Substitutions in a nanobody designed against a DUF952 domain-containing protein

The target is a DUF952 domain-containing protein from a Chloroflexota bacterium.

Target sequence: MADITYHGVPQPYWNALAPAEPYVPPDFEREGFIHCTDGSEAISIILTQYHKEDAGEWLVLSIDKSRIAAPVKYEDPAGIFPHVYGPLNRDAIVDVKPIGRASDGTFLLPG

Starting nanobody, numbered sequentially rather than by an antibody scheme: QVQLQESGGGLVQPGGSLRLSCAASGTSGMLVLLGWYRQAPGKERELVASIIYRGSTKYAESVEGRFTISRDNVKNTLYLQMNSLKPEDTAMYYCRDEYKRSWGQGTQVTVSS

Folding the sequences together gives this model.
């Protein structure tokens, strides 16, 4: 069974990246790691919590943790927020899907 | 930006009780994972308890059975019920949003006769 974690990214940002280059999110230089979230329901809640007011289309990356080349650390007490300490190799990204939104900007739960 | 504000600390005798609150604002949704931490003088900040949005909890061994973490997802408020308080529980208590690793300002709990 694949061991999947999730990461949200604005679609225009994703579309502007060179597809052969390892992925870094917009805030990578400031933070030094990539925020990921275990659980497809939890990533929707996280996106609503922090990005509800950020208009536009967003994508959710499904990331196979076993394929991540950079160091991965769980630094939270529940073990649900892995931090990827380096650029994300593209072959670790196993799916890229738009995430739906309500009219008020809420990111919809899967299903 | 999520803002966290603790309250409910104070001076209490050994064996007493306090209830701490942490109000979260600046968010329109529930927080996925929240924690209470404490820092005693001269010590590092340590996890006391955590709770995820679906309600599963974790406690430090030193407080298990005496402290209860809970949350109100409608009010975005985190609670810590502290019973059977001991002098060793004296610390500044902080709530934390674990996703962003952001802290409140803290509330002082002092257990002394």
């Amino acid at each position: 069974m694949a061991d999947i974690t999730y990461h949200g990214v604005p679609q225009p940002y994703w579309n502007a990246l060179a597809p052969a280059e390892p992925y870094v999110p917009p805030d990578f230089e400031r933070e030094g790691f990539i925020h990921c979230t275990d659980g497809s329901e939890a990533i929707s809640i996280i996106l609503t919590q922090y990005h509800k007011e950020d208009a536009g289309e967003w994508l959710v990356l499904s990331i196979d943790k076993s394929r991540i080349a950079a160091p991965v650390k769980y630094e939270d007490p529940a073990g649900i927020f892995p931090h990827v300490y380096g650029p994300l190799n593209r072959d670790a990204i196993v799916d890229v899907k738009p995430i739906g939104r309500a009219s008020d900007g809420t990111f919809l739960l899967p299903g | 930006q999520v803002q966290l504000q603790e309250s409910g600390g104070g001076l209490v005798q050994p064996g007493g009780s306090l209830r701490l609150s942490c109000a979260a604002s600046g968010t329109s949704g529930m927080l996925v994972l929240l924690g209470w931490y404490r820092q005693a003088p001269g010590k590092e900040r340590e996890l006391v308890a955590s709770i995820i949005y679906r309600g599963s909890t974790k406690y430090a061994e030193s407080v298990e059975g005496r402290f209860t973490i809970s949350r109100d997802n409608v009010k975005n408020t985190l609670y810590l019920q502290m019973n059977s308080l001991k002098p060793e529980d004296t610390a500044m208590y902080y709530c934390r949003d674990e996703y962003k690793r952001s802290w409140g300002q803290g509330t002082q709990v002092t257990v002394s006769s």

All structures and binding outcomes described here come from computation, and none has been measured.

1. The first round tests T27Y in CDR1, where the binder's threonine only grazes target Q49. If this substitution were made, binding would probably be about the same. The tyrosine reaches target Y50, but this aromatic contact brings no evident benefit, and the starting design remains the parent sequence.

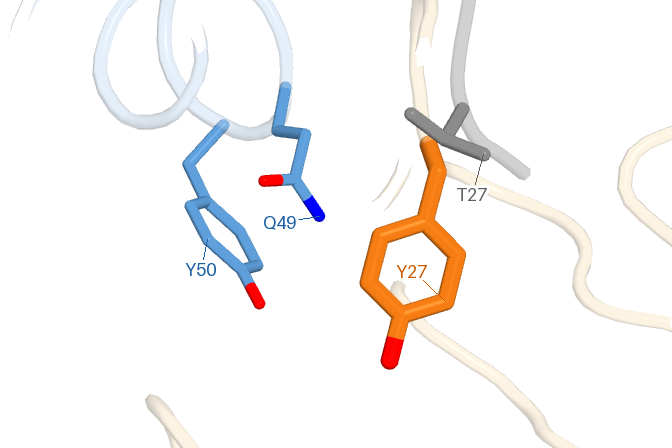
T27Y beside target Q49 and Y50, with the old side chain in gray, the new one in orange and target residues in blue. The close-ups each come from a single predicted structure, whose polar contacts are dashed; the text follows the consensus of the predictions, so the two can differ.

2. S50E alters a CDR2 serine that rests against target P77. It would seem that the substitution leaves predicted affinity much lower. The glutamate touches P77 and A78, while binder L33 and K58 lose their hold on P77 and binder Y53 loses its hydrogen bond to target E41. A longer, charged side chain probably crowds this largely nonpolar stretch of target loop. Serine stays.

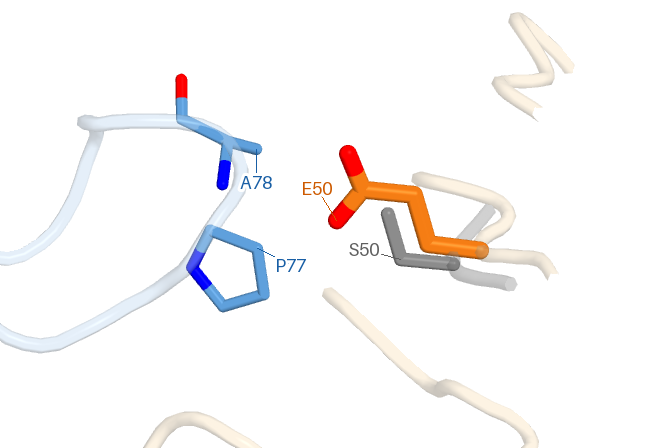
S50E with target P77 and A78.

3. S28Y replaces a CDR1 serine whose only partner is target K52. Introduced into this binder, it is a predicted improvement for binding. The tyrosine lies against target T48, K52 and E53 and forms a hydrogen bond with E53. Broader contact combined with a polar anchor plausibly accounts for the gain, and this variant becomes the parent sequence.

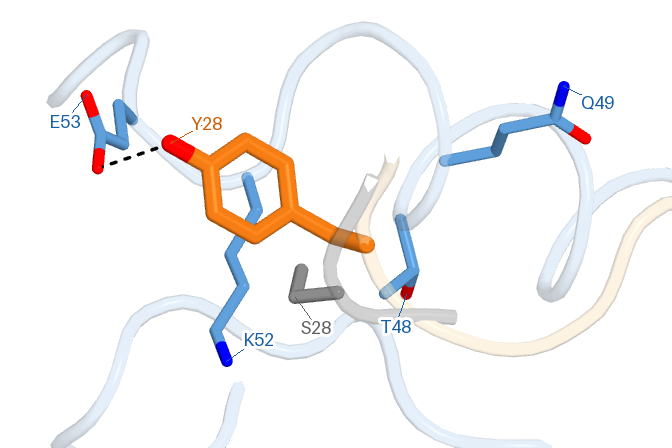
S28Y with target T48, Q49, K52 and E53.

4. L33Y changes the CDR1 leucine that nestles among target D76, P77, A78, I80 and F81. The computed result is far weaker binding. The tyrosine gains a hydrogen bond to the backbone of A78 but gives up I80, and binder Y28, S50 and Y53 each lose an interaction. The ring may be too bulky for the site, displacing the surrounding interface. Leucine is kept.

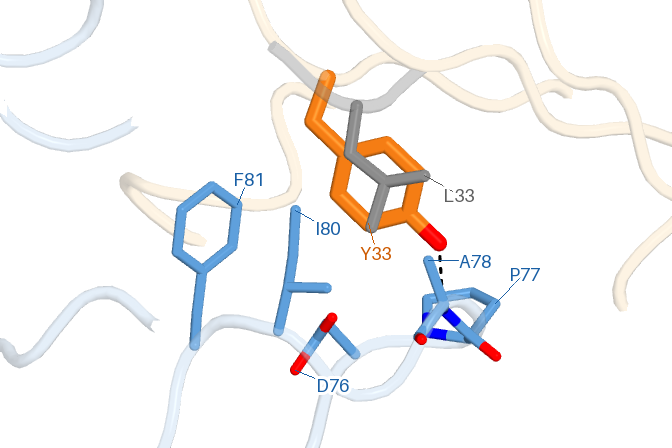
L33Y with target D76, P77, A78, I80 and F81.

5. E98N shortens and neutralizes a CDR3 glutamate that contacts target P77. The modelled interaction loses much of its strength against the parent sequence. Asparagine still touches P77, and the only contact lost is between binder Y28 and target T48, so the contacts do not explain so large an effect. The substitution is dropped.

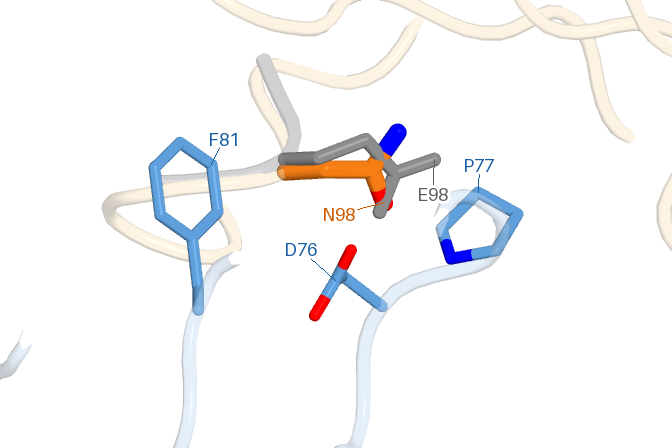
E98N with target D76, P77 and F81.

6. K100M concerns a CDR3 lysine that leans on target Y50 and forms a salt bridge with E31, while lying near the like charge of target R30. The predicted outcome is a gain in binding. Methionine keeps the Y50 contact and sheds both charge interactions. Elsewhere in the binder, the Y28 backbone bonds to target Q49 and I52 meets A78, although V2 leaves Y50. Relief from repulsion may outweigh the lost salt bridge, and a nonpolar chain suits an aromatic neighbor. K100M enters the parent sequence.

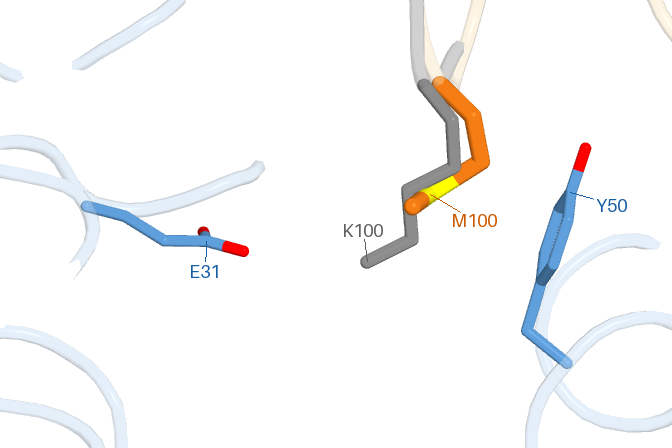
K100M with target E31 and Y50.

7. L33P returns to the binder leucine that contacts the target loop between D76 and F81. Were it made, binding would be expected to suffer severely. Proline retains only F81, and binder Y28 loses its hydrogen bonds to target Q49 and E53. New contacts from binder K58 and R101 do not compensate. Proline probably underfills the site and may also distort the CDR1 backbone, so the parent sequence stands.

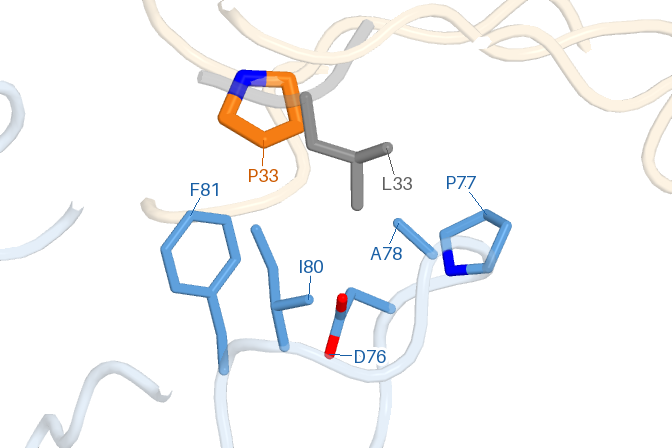
L33P with target D76, P77, A78, I80 and F81.

8. D97L replaces a CDR3 aspartate that accepts a hydrogen bond from target Y50. The substitution appears to leave computed affinity lower. Leucine sits against Q49 and Y50 without that bond, the CDR1 backbone rearranges its bonds to Q49, and binder I52 loses target A78. Nonpolar contact seems a poor exchange for an acceptor facing the tyrosine hydroxyl, and aspartate is retained.

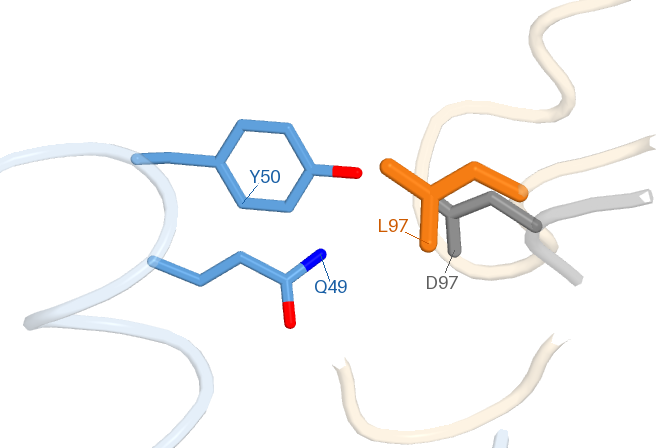
D97L with target Q49 and Y50.

9. Y53W enlarges a CDR2 tyrosine that lies along target E41 and I45 and donates a hydrogen bond to E41. In this binder, it is a predicted setback. Tryptophan touches the same residues but makes no hydrogen bond, which suggests that ring contact alone cannot stand in for a well-placed hydroxyl. It is not carried forward.

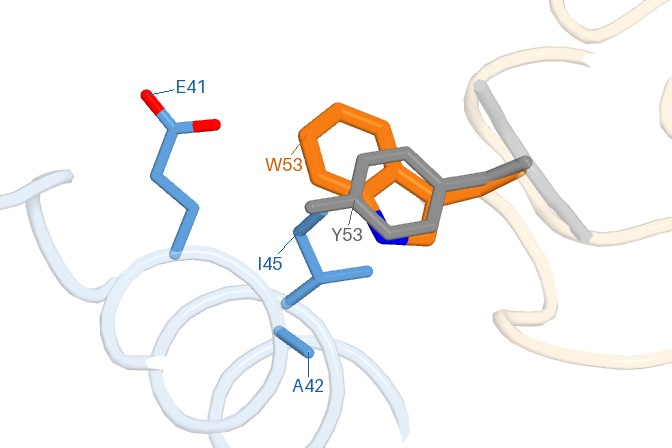
Y53W with target E41, A42 and I45.

10. Y53S puts a small side chain in place of the same binder tyrosine, the partner of target E41 and I45. Much weaker binding is computed for this variant. Serine only brushes I45, and binder Y28 and I52 also lose interactions with target Q49 and A78, respectively. Although serine has a hydroxyl, it is presumably too short to reach E41 or cover the helix. Tyrosine remains.

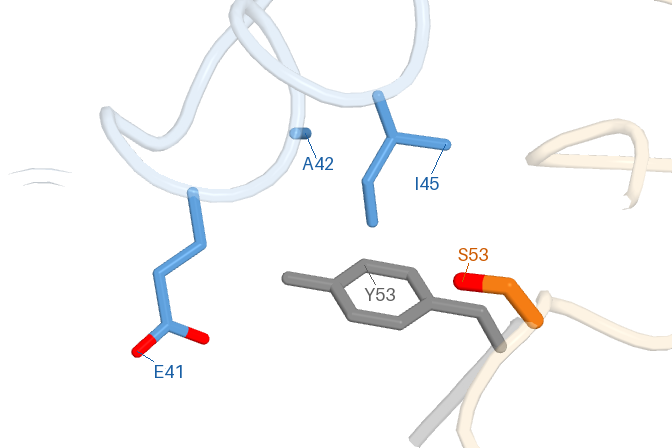
Y53S with target E41, A42 and I45.

11. R101D reverses the charge of a CDR3 arginine that contacts target F33 and forms a salt bridge with E75. The variant's predicted interaction falls far below that of the parent sequence. Aspartate finds no stable partner on the target. The likely cause is that a short acidic group can neither pair with E75 nor extend to F33, and the substitution is discarded.

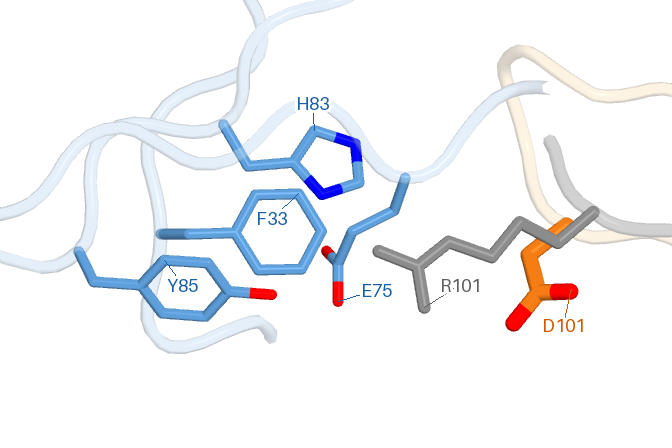
R101D with target F33, E75, H83 and Y85.

12. Y28N changes the CDR1 tyrosine that now touches target T48, Q49, K52 and E53, bonding to E53 through its side chain and to Q49 through its backbone. The modelled outcome is a gain in binding. Asparagine has less contact with E53 but preserves both bonds and adds one to the backbone of Q49. The backbone of binder G29 also bonds to Q49. The compact amide appears to fasten CDR1 more closely to the end of this target helix, and N28 joins the parent sequence.

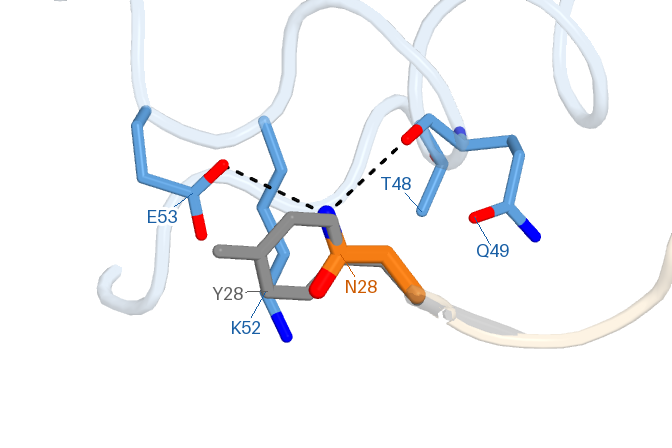
Y28N with target T48, Q49, K52 and E53.

13. Y99G removes the CDR3 side chain that sits among target H35, I46, Y50 and F81. With this substitution, binding would probably be badly compromised. Glycine makes only fleeting contact with Y50 and F81. Its CDR3 neighbors pick up new contacts, but binder N28, G29 and M30 lose hydrogen bonds. Emptying this hydrophobic and aromatic site probably unsettles the wider interface, so Y99 is kept.

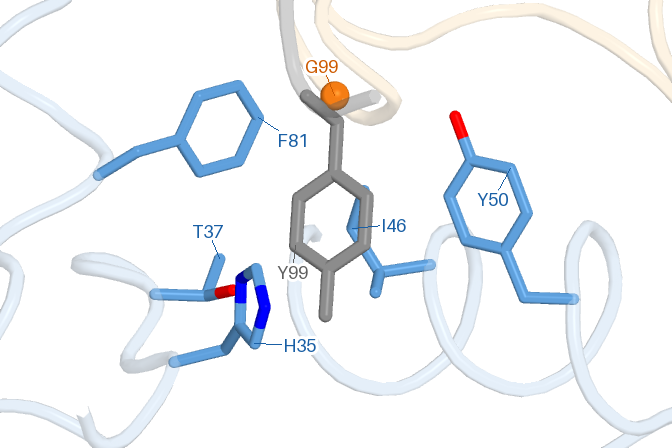
Y99G with target H35, T37, I46, Y50 and F81.

14. Y53N places an amide where the CDR2 tyrosine bonds to target E41 and covers I45. It would seem to leave predicted affinity lower. Asparagine hardly reaches I45 and makes no bond to E41, so polarity without length again appears insufficient. Its own contacts resemble those of serine and do not explain why the penalty is milder. The parent sequence is unchanged.

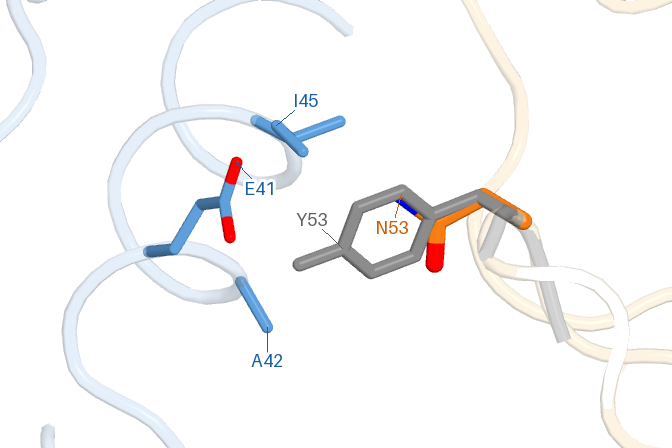
Y53N with target E41, A42 and I45.

15. N28V replaces the CDR1 asparagine that touches target T48, Q49 and K52 and forms hydrogen bonds with Q49 and E53. Introduced here, it is a large predicted setback. Valine contacts only K52, and binder I52 loses target A78. Valine is close to asparagine in size but has no polar group, which suggests that hydrogen bonding is what made both asparagine and tyrosine useful here. N28 stays.

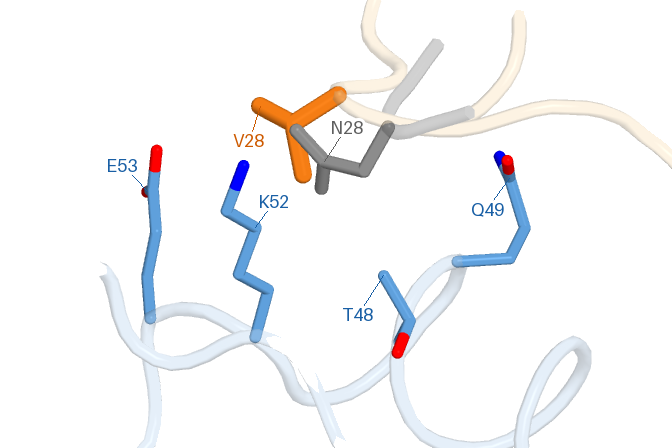
N28V with target T48, Q49, K52 and E53.

16. Y53M offers a flexible, nonpolar chain in place of the binder tyrosine paired with target E41 and I45. The computation gives weaker binding. Methionine spreads across E41, A42 and I45 without a hydrogen bond, and binder N28 loses its bond to target E53. As with tryptophan, covering the helix seems not to make up for the missing bond to E41. Tyrosine is retained.

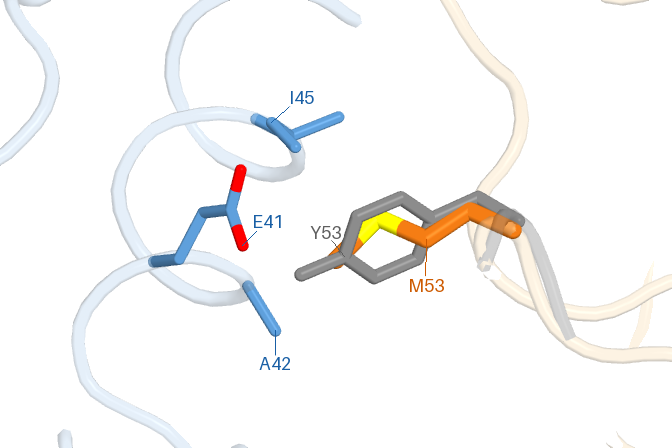
Y53M with target E41, A42 and I45.

17. Y99D introduces a charge where the CDR3 tyrosine meets target H35, I46, Y50 and F81. The modelled interaction is far weaker than that of the parent sequence. Aspartate touches I46 and bonds to Y50 through its backbone, but it abandons H35 and F81. Binder D97 also loses its bond to Y50, and R101 its salt bridge with target E75. Like glycine, aspartate probably fails to fill the site, with the added cost of a charge in nonpolar surroundings. It is not adopted.

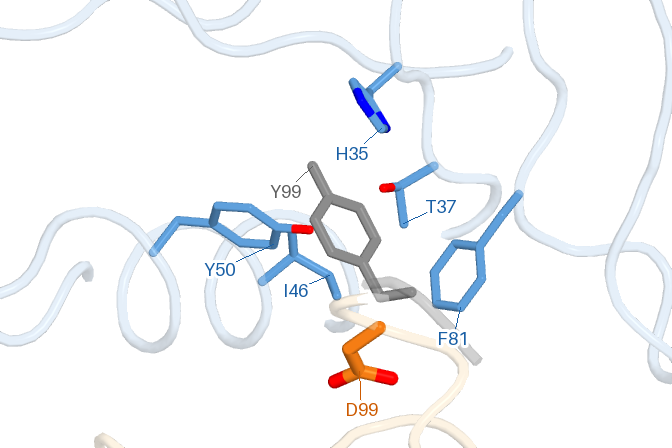
Y99D with target H35, T37, I46, Y50 and F81.

18. L33F exchanges the CDR1 leucine contacting target D76, P77, A78, I80 and F81 for phenylalanine. The predicted outcome is a large loss of binding. The ring contacts I46, I80 and F81 but leaves D76, P77 and A78, and the backbones of binder N28, G29 and M30 lose their bonds to target Q49. Together with the tyrosine and proline results, this implies that the site depends on leucine's shape as well as its hydrophobicity. Leucine is kept.

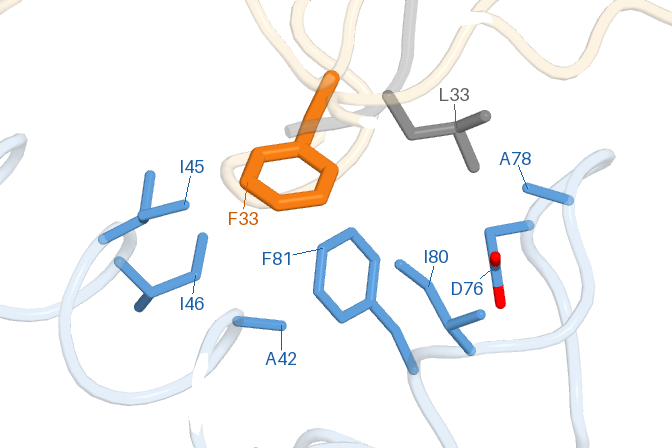
L33F with target A42, I45, I46, D76, A78, I80 and F81.

The best design overall is the parent sequence established in round 12, which differs from the start by S28N and K100M. It is predicted to bind far better than the starting nanobody, and its interface is modelled with confidence.

Final sequence: QVQLQESGGGLVQPGGSLRLSCAASGTNGMLVLLGWYRQAPGKERELVASIIYRGSTKYAESVEGRFTISRDNVKNTLYLQMNSLKPEDTAMYYCRDEYMRSWGQGTQVTVSS

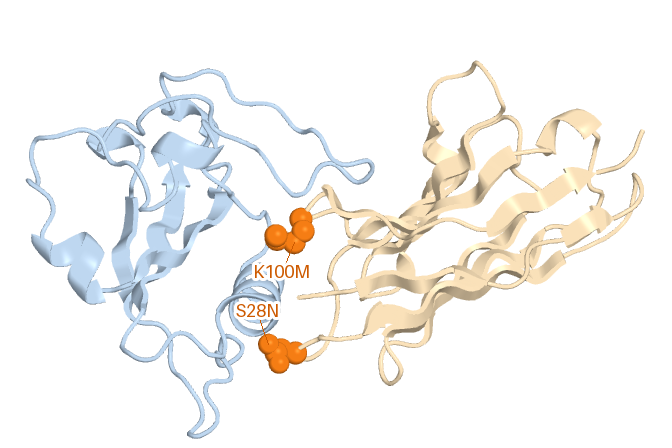
The final complex, with the target in pale blue, the binder in pale orange and the side chains that differ from the start as orange spheres.

Against this target, the predictions favor a closely fitted hydrophobic center with polar anchors around it. At the center, they favor leucine at binder position 33, against the target loop from D76 to F81, and tyrosine at 99, among target H35, I46, Y50 and F81. Around it, they favor asparagine at 28 for hydrogen bonds to target Q49 and E53, tyrosine at 53 to bond with E41 while covering I45, aspartate at 97 to bond with Y50, and arginine at 101 to pair with E75. Binder position 100 does better with neutral methionine than with lysine. Beside target P77, the predictions prefer a small serine at binder position 50 and, for reasons that remain unclear, glutamate at 98.

They weigh against aromatic rings or proline at binder position 33, small or acidic residues at 99, and an acid at 50 or 101. They also discourage trading the hydrogen bonds at 28, 53 or 97 for nonpolar contact, or shortening the side chain at 53 until it no longer reaches the target's E41.